# Mutations in a nanobody designed against the CI repressor

The target is the CI repressor from Acetobacteraceae.

Target sequence: MTPRELISRVGGPTVLARALRLRHSTPILWKEIPPKHCPTIEAAFGIPREQLRPDLYRQTLPARSKRKEPANA

Starting nanobody: QVQLVESGGGLVQAGGSLRLSCAASGFTVSDNNMGWYRQAPGKQRELVAAILSSGLLLYADFVKGRFTISRGNAKNTVYLQMNSLSVEDTAVYYCATPMRRAPGSPYEQYWGQGTQVTVSS

The predicted pose of the binder on its target:
């Protein structure tokens, strides 16, 4: 997900900056979503960090208690 | 089990007001980040307002002071007061909370069923 896509999804750069306690111009200038902000964005807006930065995060397990899906790596 | 039930939608004339309610069960609203989202036909679902567990209030830019999010902890309910409604506010409104199913698992948005808001001119 690009910073512009995130900004559009959360209703503007000011909304995003306020949630992260940043200046409103800071998210506009991002080339990519900073990894340090992904946990806060995920908790505030429900966007998984794996969608925010798929190059850094991998969804490995949907649930750990069952094993009925293939345990393929 | 996490459950969210929205109510308070309906038909209203432009300039009018509605108050939406989101009754929550299976968790405590004040311990969680809570949000209102909307989706108009052919558009992506978008944030309207959020109240974080810290008490921080977030409003989308298009809200422009017309809407107020709040929570009633005694009723475990989140509210959206919508004033000065216009036709552009016509959408299905959803309550949502990001939660993990288990420690270390990804956050998932838990959604209510939605309530229709229709603004006529």
């Amino acid at each position: 997900m690009t910073p512009r896509e995130l900004i559009s999804r959360v209703g503007g750069p000011t909304v995003l900056a306020r949630a992260l306690r940043l200046r409103h111009s800071t998210p506009i200038l991002w080339k990519e979503i900073p990894p340090k902000h992904c946990p806060t964005i995920e908790a505030a807006f429900g966007i998984p960090r794996e969608q925010l930065r798929p190059d850094l995060y991998r969804q490995t397990l949907p649930a750990r208690s069952k094993r009925k899906e293939p345990a393929n790596a | 089990q996490v459950q969210l039930v929205e109510s308070g939608g309906g038909l209203v004339q432009a300039g009018g007001s509605l108050r939406l309610s989101c009754a929550a069960s299976g968790f405590t609203v004040s311990d969680n980040n809570m949000g209102w989202y909307r989706q108009a036909p052919g558009k992506q679902r978008e944030l309207v307002a959020a109240i974080l567990s810290s008490g921080l209030l977030l409003y989308a830019d298009f809200v422009k002071g017309r809407f107020t999010i709040s929570r009633g902890n005694a009723k475990n309910t989140v509210y959206l007061q919508m004033n000065s409604l216009s036709v552009e506010d016509t959408a299905v409104y959803y309550c949502a909370t990001p939660m993990r199913r288990a420690p270390g698992s990804p956050y998932e948005q838990y959604w209510g069923q939605g309530t229709q808001v229709t603004v006529s001119s």

Every structure and outcome here reflects a computational prediction of the interface, and none comes from an experiment.

## Y107F

The first candidate, Y107F, is predicted to be harmless but no better than the start, so tyrosine stays. In the binder's CDR3, either ring rests against the target's E42 and A43, and the backbone hydrogen bond to E42 persists. The tyrosine hydroxyl therefore appears dispensable.

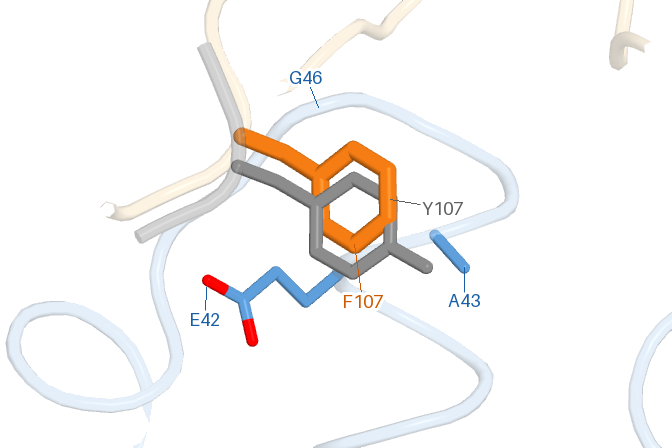
Y107F, with the old side chain in gray, the new one in orange and target residues E42, A43 and G46 in blue. Throughout, dashed lines are the polar contacts of just the one model drawn; the text counts only contacts that most of the models share.

## P98R

The predicted effect of P98R is negative, and it is dropped. This CDR3 proline lies against the target's G46, whereas the arginine variant cannot be placed reliably. A long, charged side chain may fit poorly so near the target's backbone.

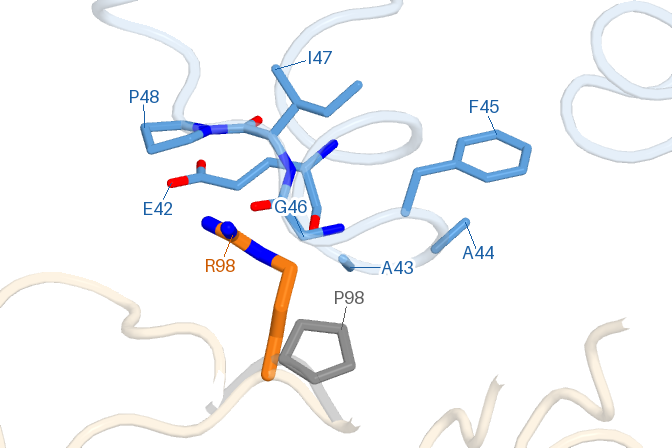
P98R overlaid on the earlier pose, with target residues E42 through P48.

## A102E

A102E leaves the modelled interface about as good as before and is not adopted. Neither alanine nor glutamate at this CDR3 position makes lasting contact with the target, which probably explains why the added charge matters little.

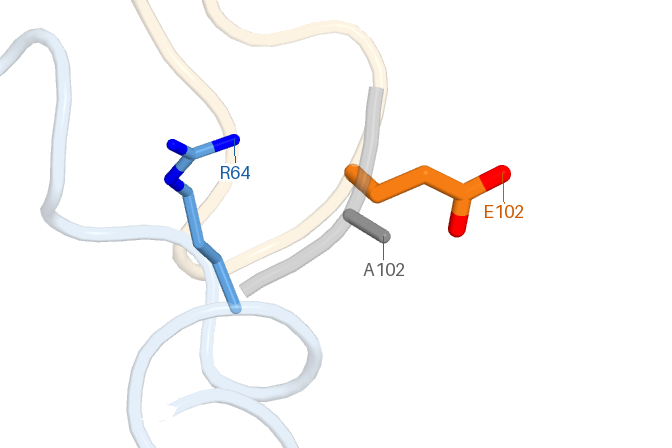
A102E, shown with target residue R64.

## Y107N+Q109Y

With Y107N+Q109Y in CDR3, the modelled interface deteriorates, and the starting design is retained. The binder's Y107 originally lies against the target's E42 and A43, while its Q109 hydrogen-bonds to the backbone of target F45 and touches G46. The candidate has no dependable placement. Removing one ring, adding another or both could be responsible.

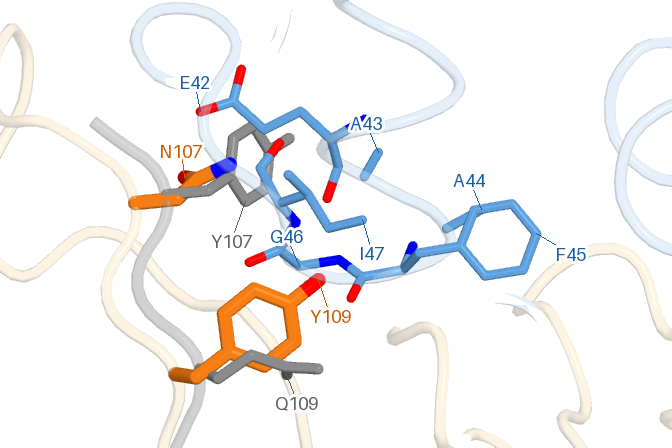
Y107N+Q109Y overlaid on the earlier pose, with target residues E42 through I47.

## Y59I

Y59I is predicted to be helpful and gives the best design so far. Both side chains at this CDR2 position only graze the target's V15, so direct contact does not explain the gain. Elsewhere, the binder's framework residue L47 acquires a backbone-to-backbone hydrogen bond with target R9, suggesting an indirect effect on how the nanobody sits.

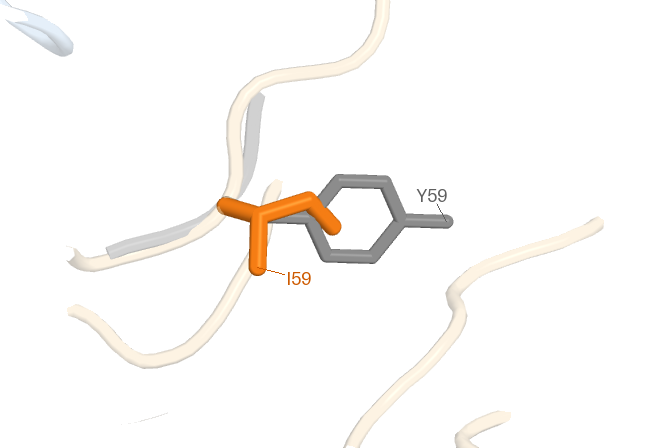
Y59I, with no target residue near enough to draw.

## L58F

L58F is predicted to be very harmful and is discarded. In CDR2, the leucine fits against a largely nonpolar patch formed by the target's V15, R18, A19 and F45. With phenylalanine, the binding geometry becomes uncertain. Both residues are hydrophobic, so the larger, rigid ring probably crowds the site.

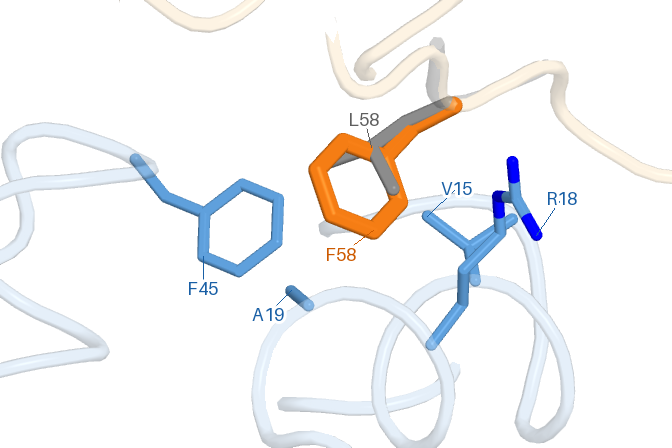
L58F overlaid on the earlier pose, with target residues V15, R18, A19 and F45.

## L56I+P106M

The pair L56I+P106M has a negative predicted effect and is not kept. Beforehand, L56 in CDR2 leans on the target's R18, and P106 in CDR3 brushes the target's E42. Afterwards the complex is too uncertain to interpret, and the cost cannot be assigned to either mutation.

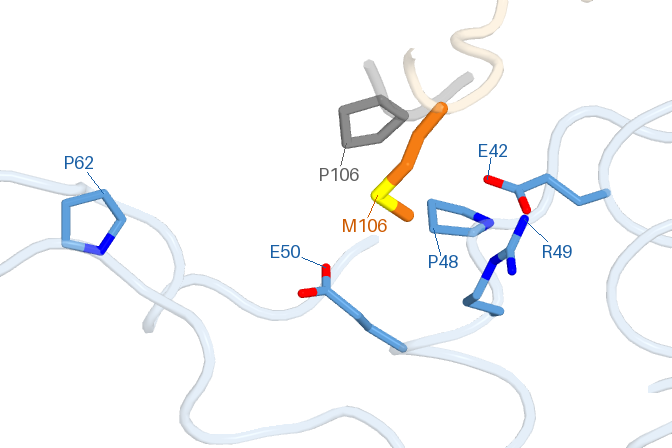
P106M, shown with target residues E42, P48, R49, E50 and P62.

## P98V

The modelled interface deteriorates with P98V, so proline remains. In the best design so far, it sits against the target's A43 and G46, while valine yields no trustworthy arrangement. Since arginine is also unfavorable, proline's compact ring or its restraint on the CDR3 backbone may be what matters.

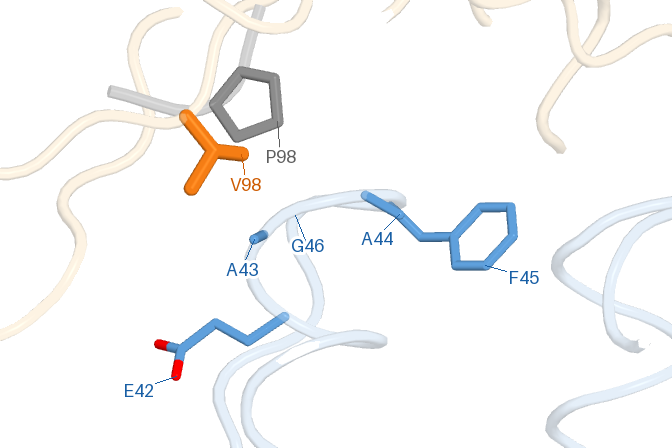
P98V, shown with target residues E42 through G46.

## L52Y

The predicted effect of L52Y is strongly negative, and leucine is retained. This CDR2 residue only skims the target's A44, yet tyrosine leaves the nanobody without a well-defined position. The site may have no room for an aromatic ring, despite its light contact.

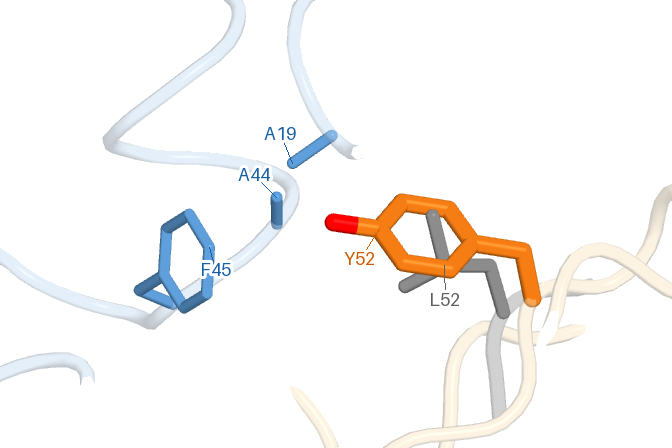
L52Y, shown with target residues A19, A44 and F45.

## D31S

D31S is predicted to be harmless, but brings no gain and is not carried forward. Although the nanobody shifts on the target, neither aspartate nor serine at this CDR1 position holds a consistent contact, so the charge seems unimportant.

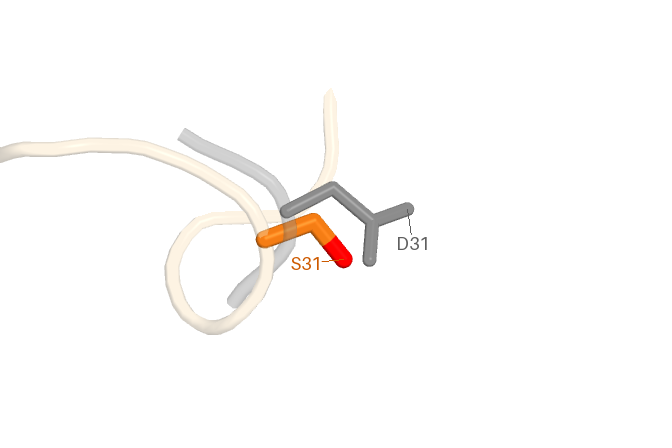
D31S, with no target residue near enough to draw.

## Q109Y

With Q109Y alone, the modelled interface deteriorates sharply, and the candidate is set aside. Glutamine offers a hydrogen bond to the backbone of the target's F45 and rests on G46, whereas the tyrosine variant has no reliable placement. A bulky ring probably cannot stand in for the slender amide. This mutation could also account for the loss with Y107N+Q109Y.

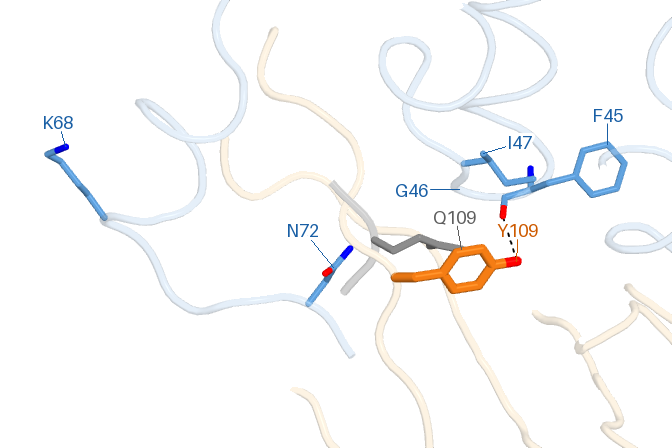
Q109Y, shown with target residues F45, G46, I47, K68 and N72.

## Q109S

Q109S is predicted to be harmful, so glutamine stays. Serine loses the hydrogen bond to the target's F45 and makes only glancing contact with its G46, R67 and K68. The backbone hydrogen bond from binder Y107 to target E42 also disappears. Though polar, serine is probably too short for this role.

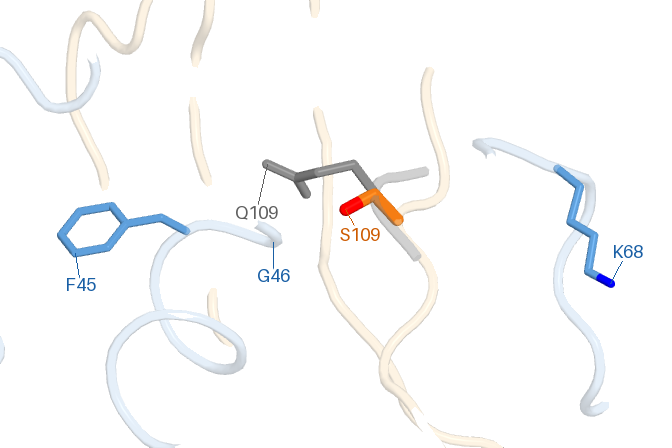
Q109S, shown with target residues F45, G46 and K68.

## P106R

The modelled interface improves greatly with P106R, which joins Y59I in the best design so far. Where proline hardly reaches the target's E42, arginine forms salt bridges with both E42 and E50 and lies along target R49. Pairing with the glutamates apparently outweighs the repulsion from R49. The binder's R100 also ceases to sit near R49, which may add to the benefit.

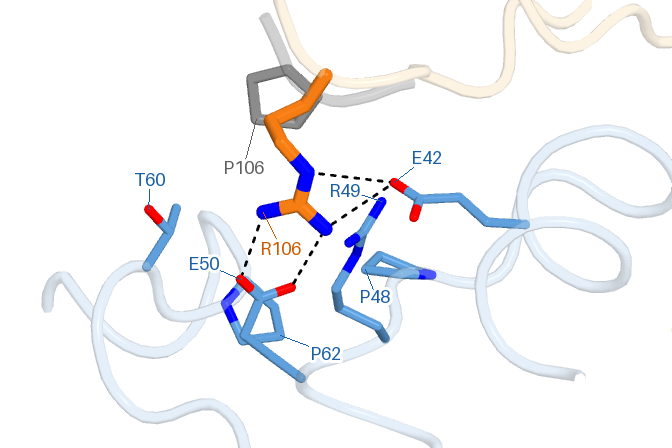
P106R, shown with target residues E42, P48, R49, E50, T60 and P62.

## I59L

I59L has a negative predicted effect, and isoleucine is kept. Both isomers make only marginal contact with the target's V15, so the contacts leave this difference unexplained.

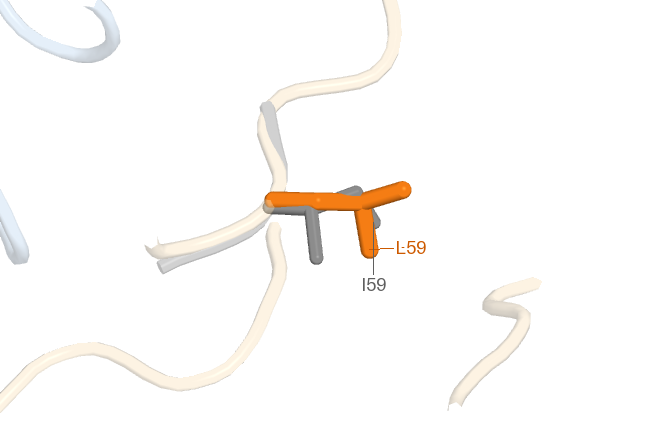
I59L, with no target residue near enough to draw.

## L56I+R106K

L56I+R106K is predicted to be very harmful and is rejected. Isoleucine preserves the contact with the target's R18, but lysine loses the salt bridges and only brushes target E42 and E50. The binder's R100 also returns to the vicinity of target R49. Arginine's broad guanidinium group may span the glutamates as lysine's amine cannot, although a cost from L56I cannot be excluded.

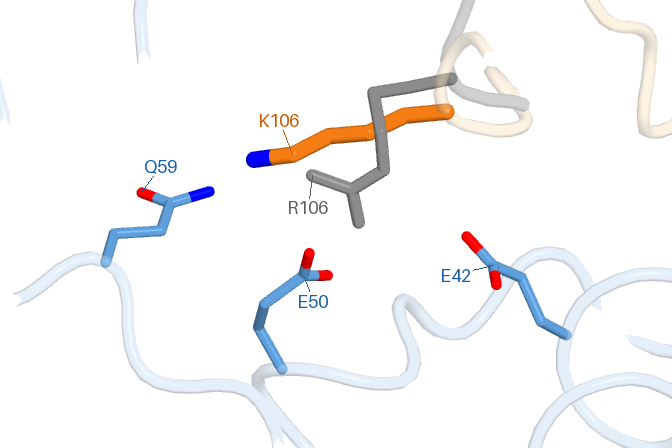
R106K, with the old binder overlaid on the new pose and target residues E42, E50 and Q59.

## L57I+L58G

The predicted effect of L57I+L58G is positive, and both CDR2 mutations are carried forward. Position 57 gives up a backbone hydrogen bond to the target's R18 and now just grazes V15. Position 58 trades its packing against target V15, R18, A19 and F45 for faint contact with V10 and V15.

The nanobody also shifts. Its N33, R45 and A50 gain contacts with the target's A44, P70 and F45, respectively. Meanwhile, binder L47 and D61 lose their backbone hydrogen bonds with target R9 and G11, and binder A60 leaves G11. Removing the side chain at 58 may permit a better overall fit, but neither mutation is tested alone.

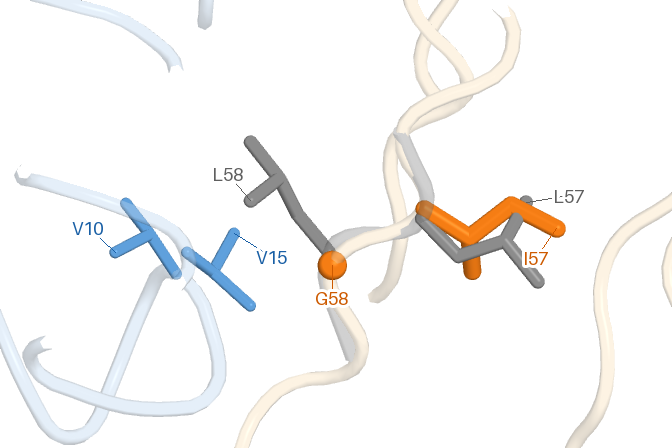
L57I+L58G, with the old binder overlaid on the new pose and target residues V10 and V15.

## Q109N

Q109N is predicted to be helpful and enters the best design so far. In the shifted complex, glutamine touches the target's G46 but no longer hydrogen-bonds to F45. Asparagine forms a hydrogen bond to the G46 backbone, and the binder's P98 regains contact with G46. The shorter amide seems to suit the new spacing.

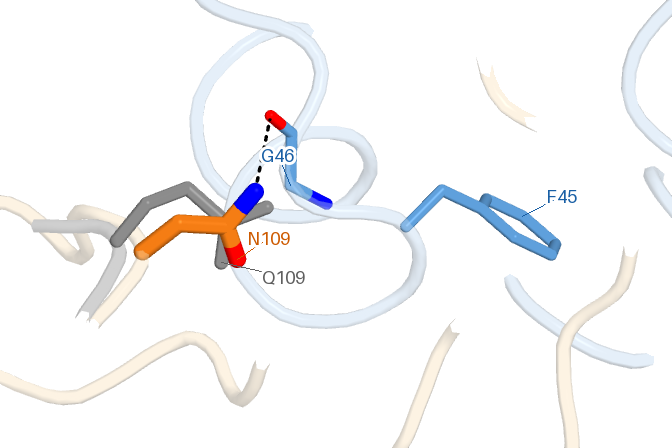
Q109N, shown with target residues F45 and G46.

## Y107V

With Y107V the modelled interface deteriorates, so tyrosine is retained. Both residues rest on the target's A43, and the contacts offer no clear cause. Given that phenylalanine is tolerated in the starting design, an aromatic ring may cover this surface better than a small, branched side chain.

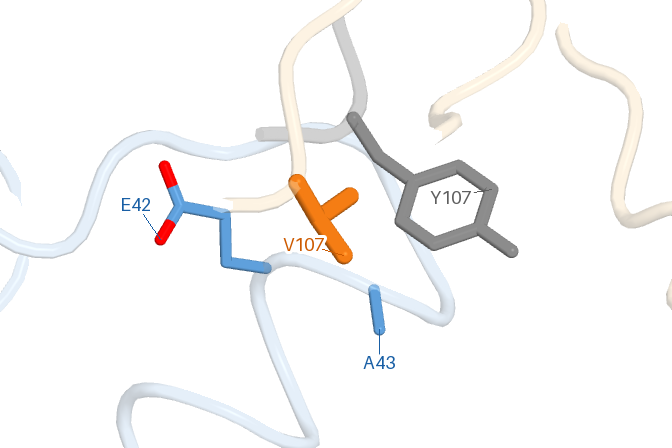
Y107V, shown with target residues E42 and A43.

## L57I+L58G+Y59I+P106R+Q109N

The best design overall carries L57I+L58G+Y59I+P106R+Q109N. Its interface is predicted with confidence and improves greatly on that of the starting nanobody.

Final nanobody: QVQLVESGGGLVQAGGSLRLSCAASGFTVSDNNMGWYRQAPGKQRELVAAILSSGLIGIADFVKGRFTISRGNAKNTVYLQMNSLSVEDTAVYYCATPMRRAPGSRYENYWGQGTQVTVSS

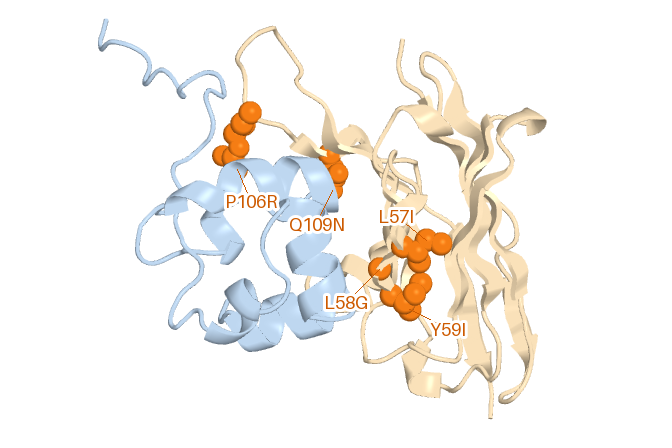
The final complex, with the target in pale blue, the binder in pale orange and the mutated side chains as orange spheres.

The predictions favor a binder whose CDR3 fits the target's stretch from E42 to E50. Arginine at binder position 106 bridges target E42 and E50, and positive charge alone appears insufficient. Position 109 does best with an amide that reaches the target's backbone, which in the final geometry means asparagine bonded to G46. Proline at 98 and an aromatic residue at 107 supply packing around target A43 and G46.

Other binder residues support this core. N33 and Y37 hydrogen-bond to the backbones of target A43 and F45, while L47, A50, L52 and L56 cover a largely nonpolar surface that includes target V15, A19, A44 and F45. The framework's D61 and K64 bond to target S8 and G11. Most of these roles are inferred from the final model and untested by mutation. In CDR2, the predictions also favor I57 together with G58, and isoleucine at 59, although all of them touch the target only lightly.

On the binder, the predictions argue against aromatic bulk at 52, 58 or 109, serine at 109, valine at 107, leucine at 59 and replacing proline at 98. Changing the charge at positions without lasting contact, such as 31 and 102, is expected to accomplish little.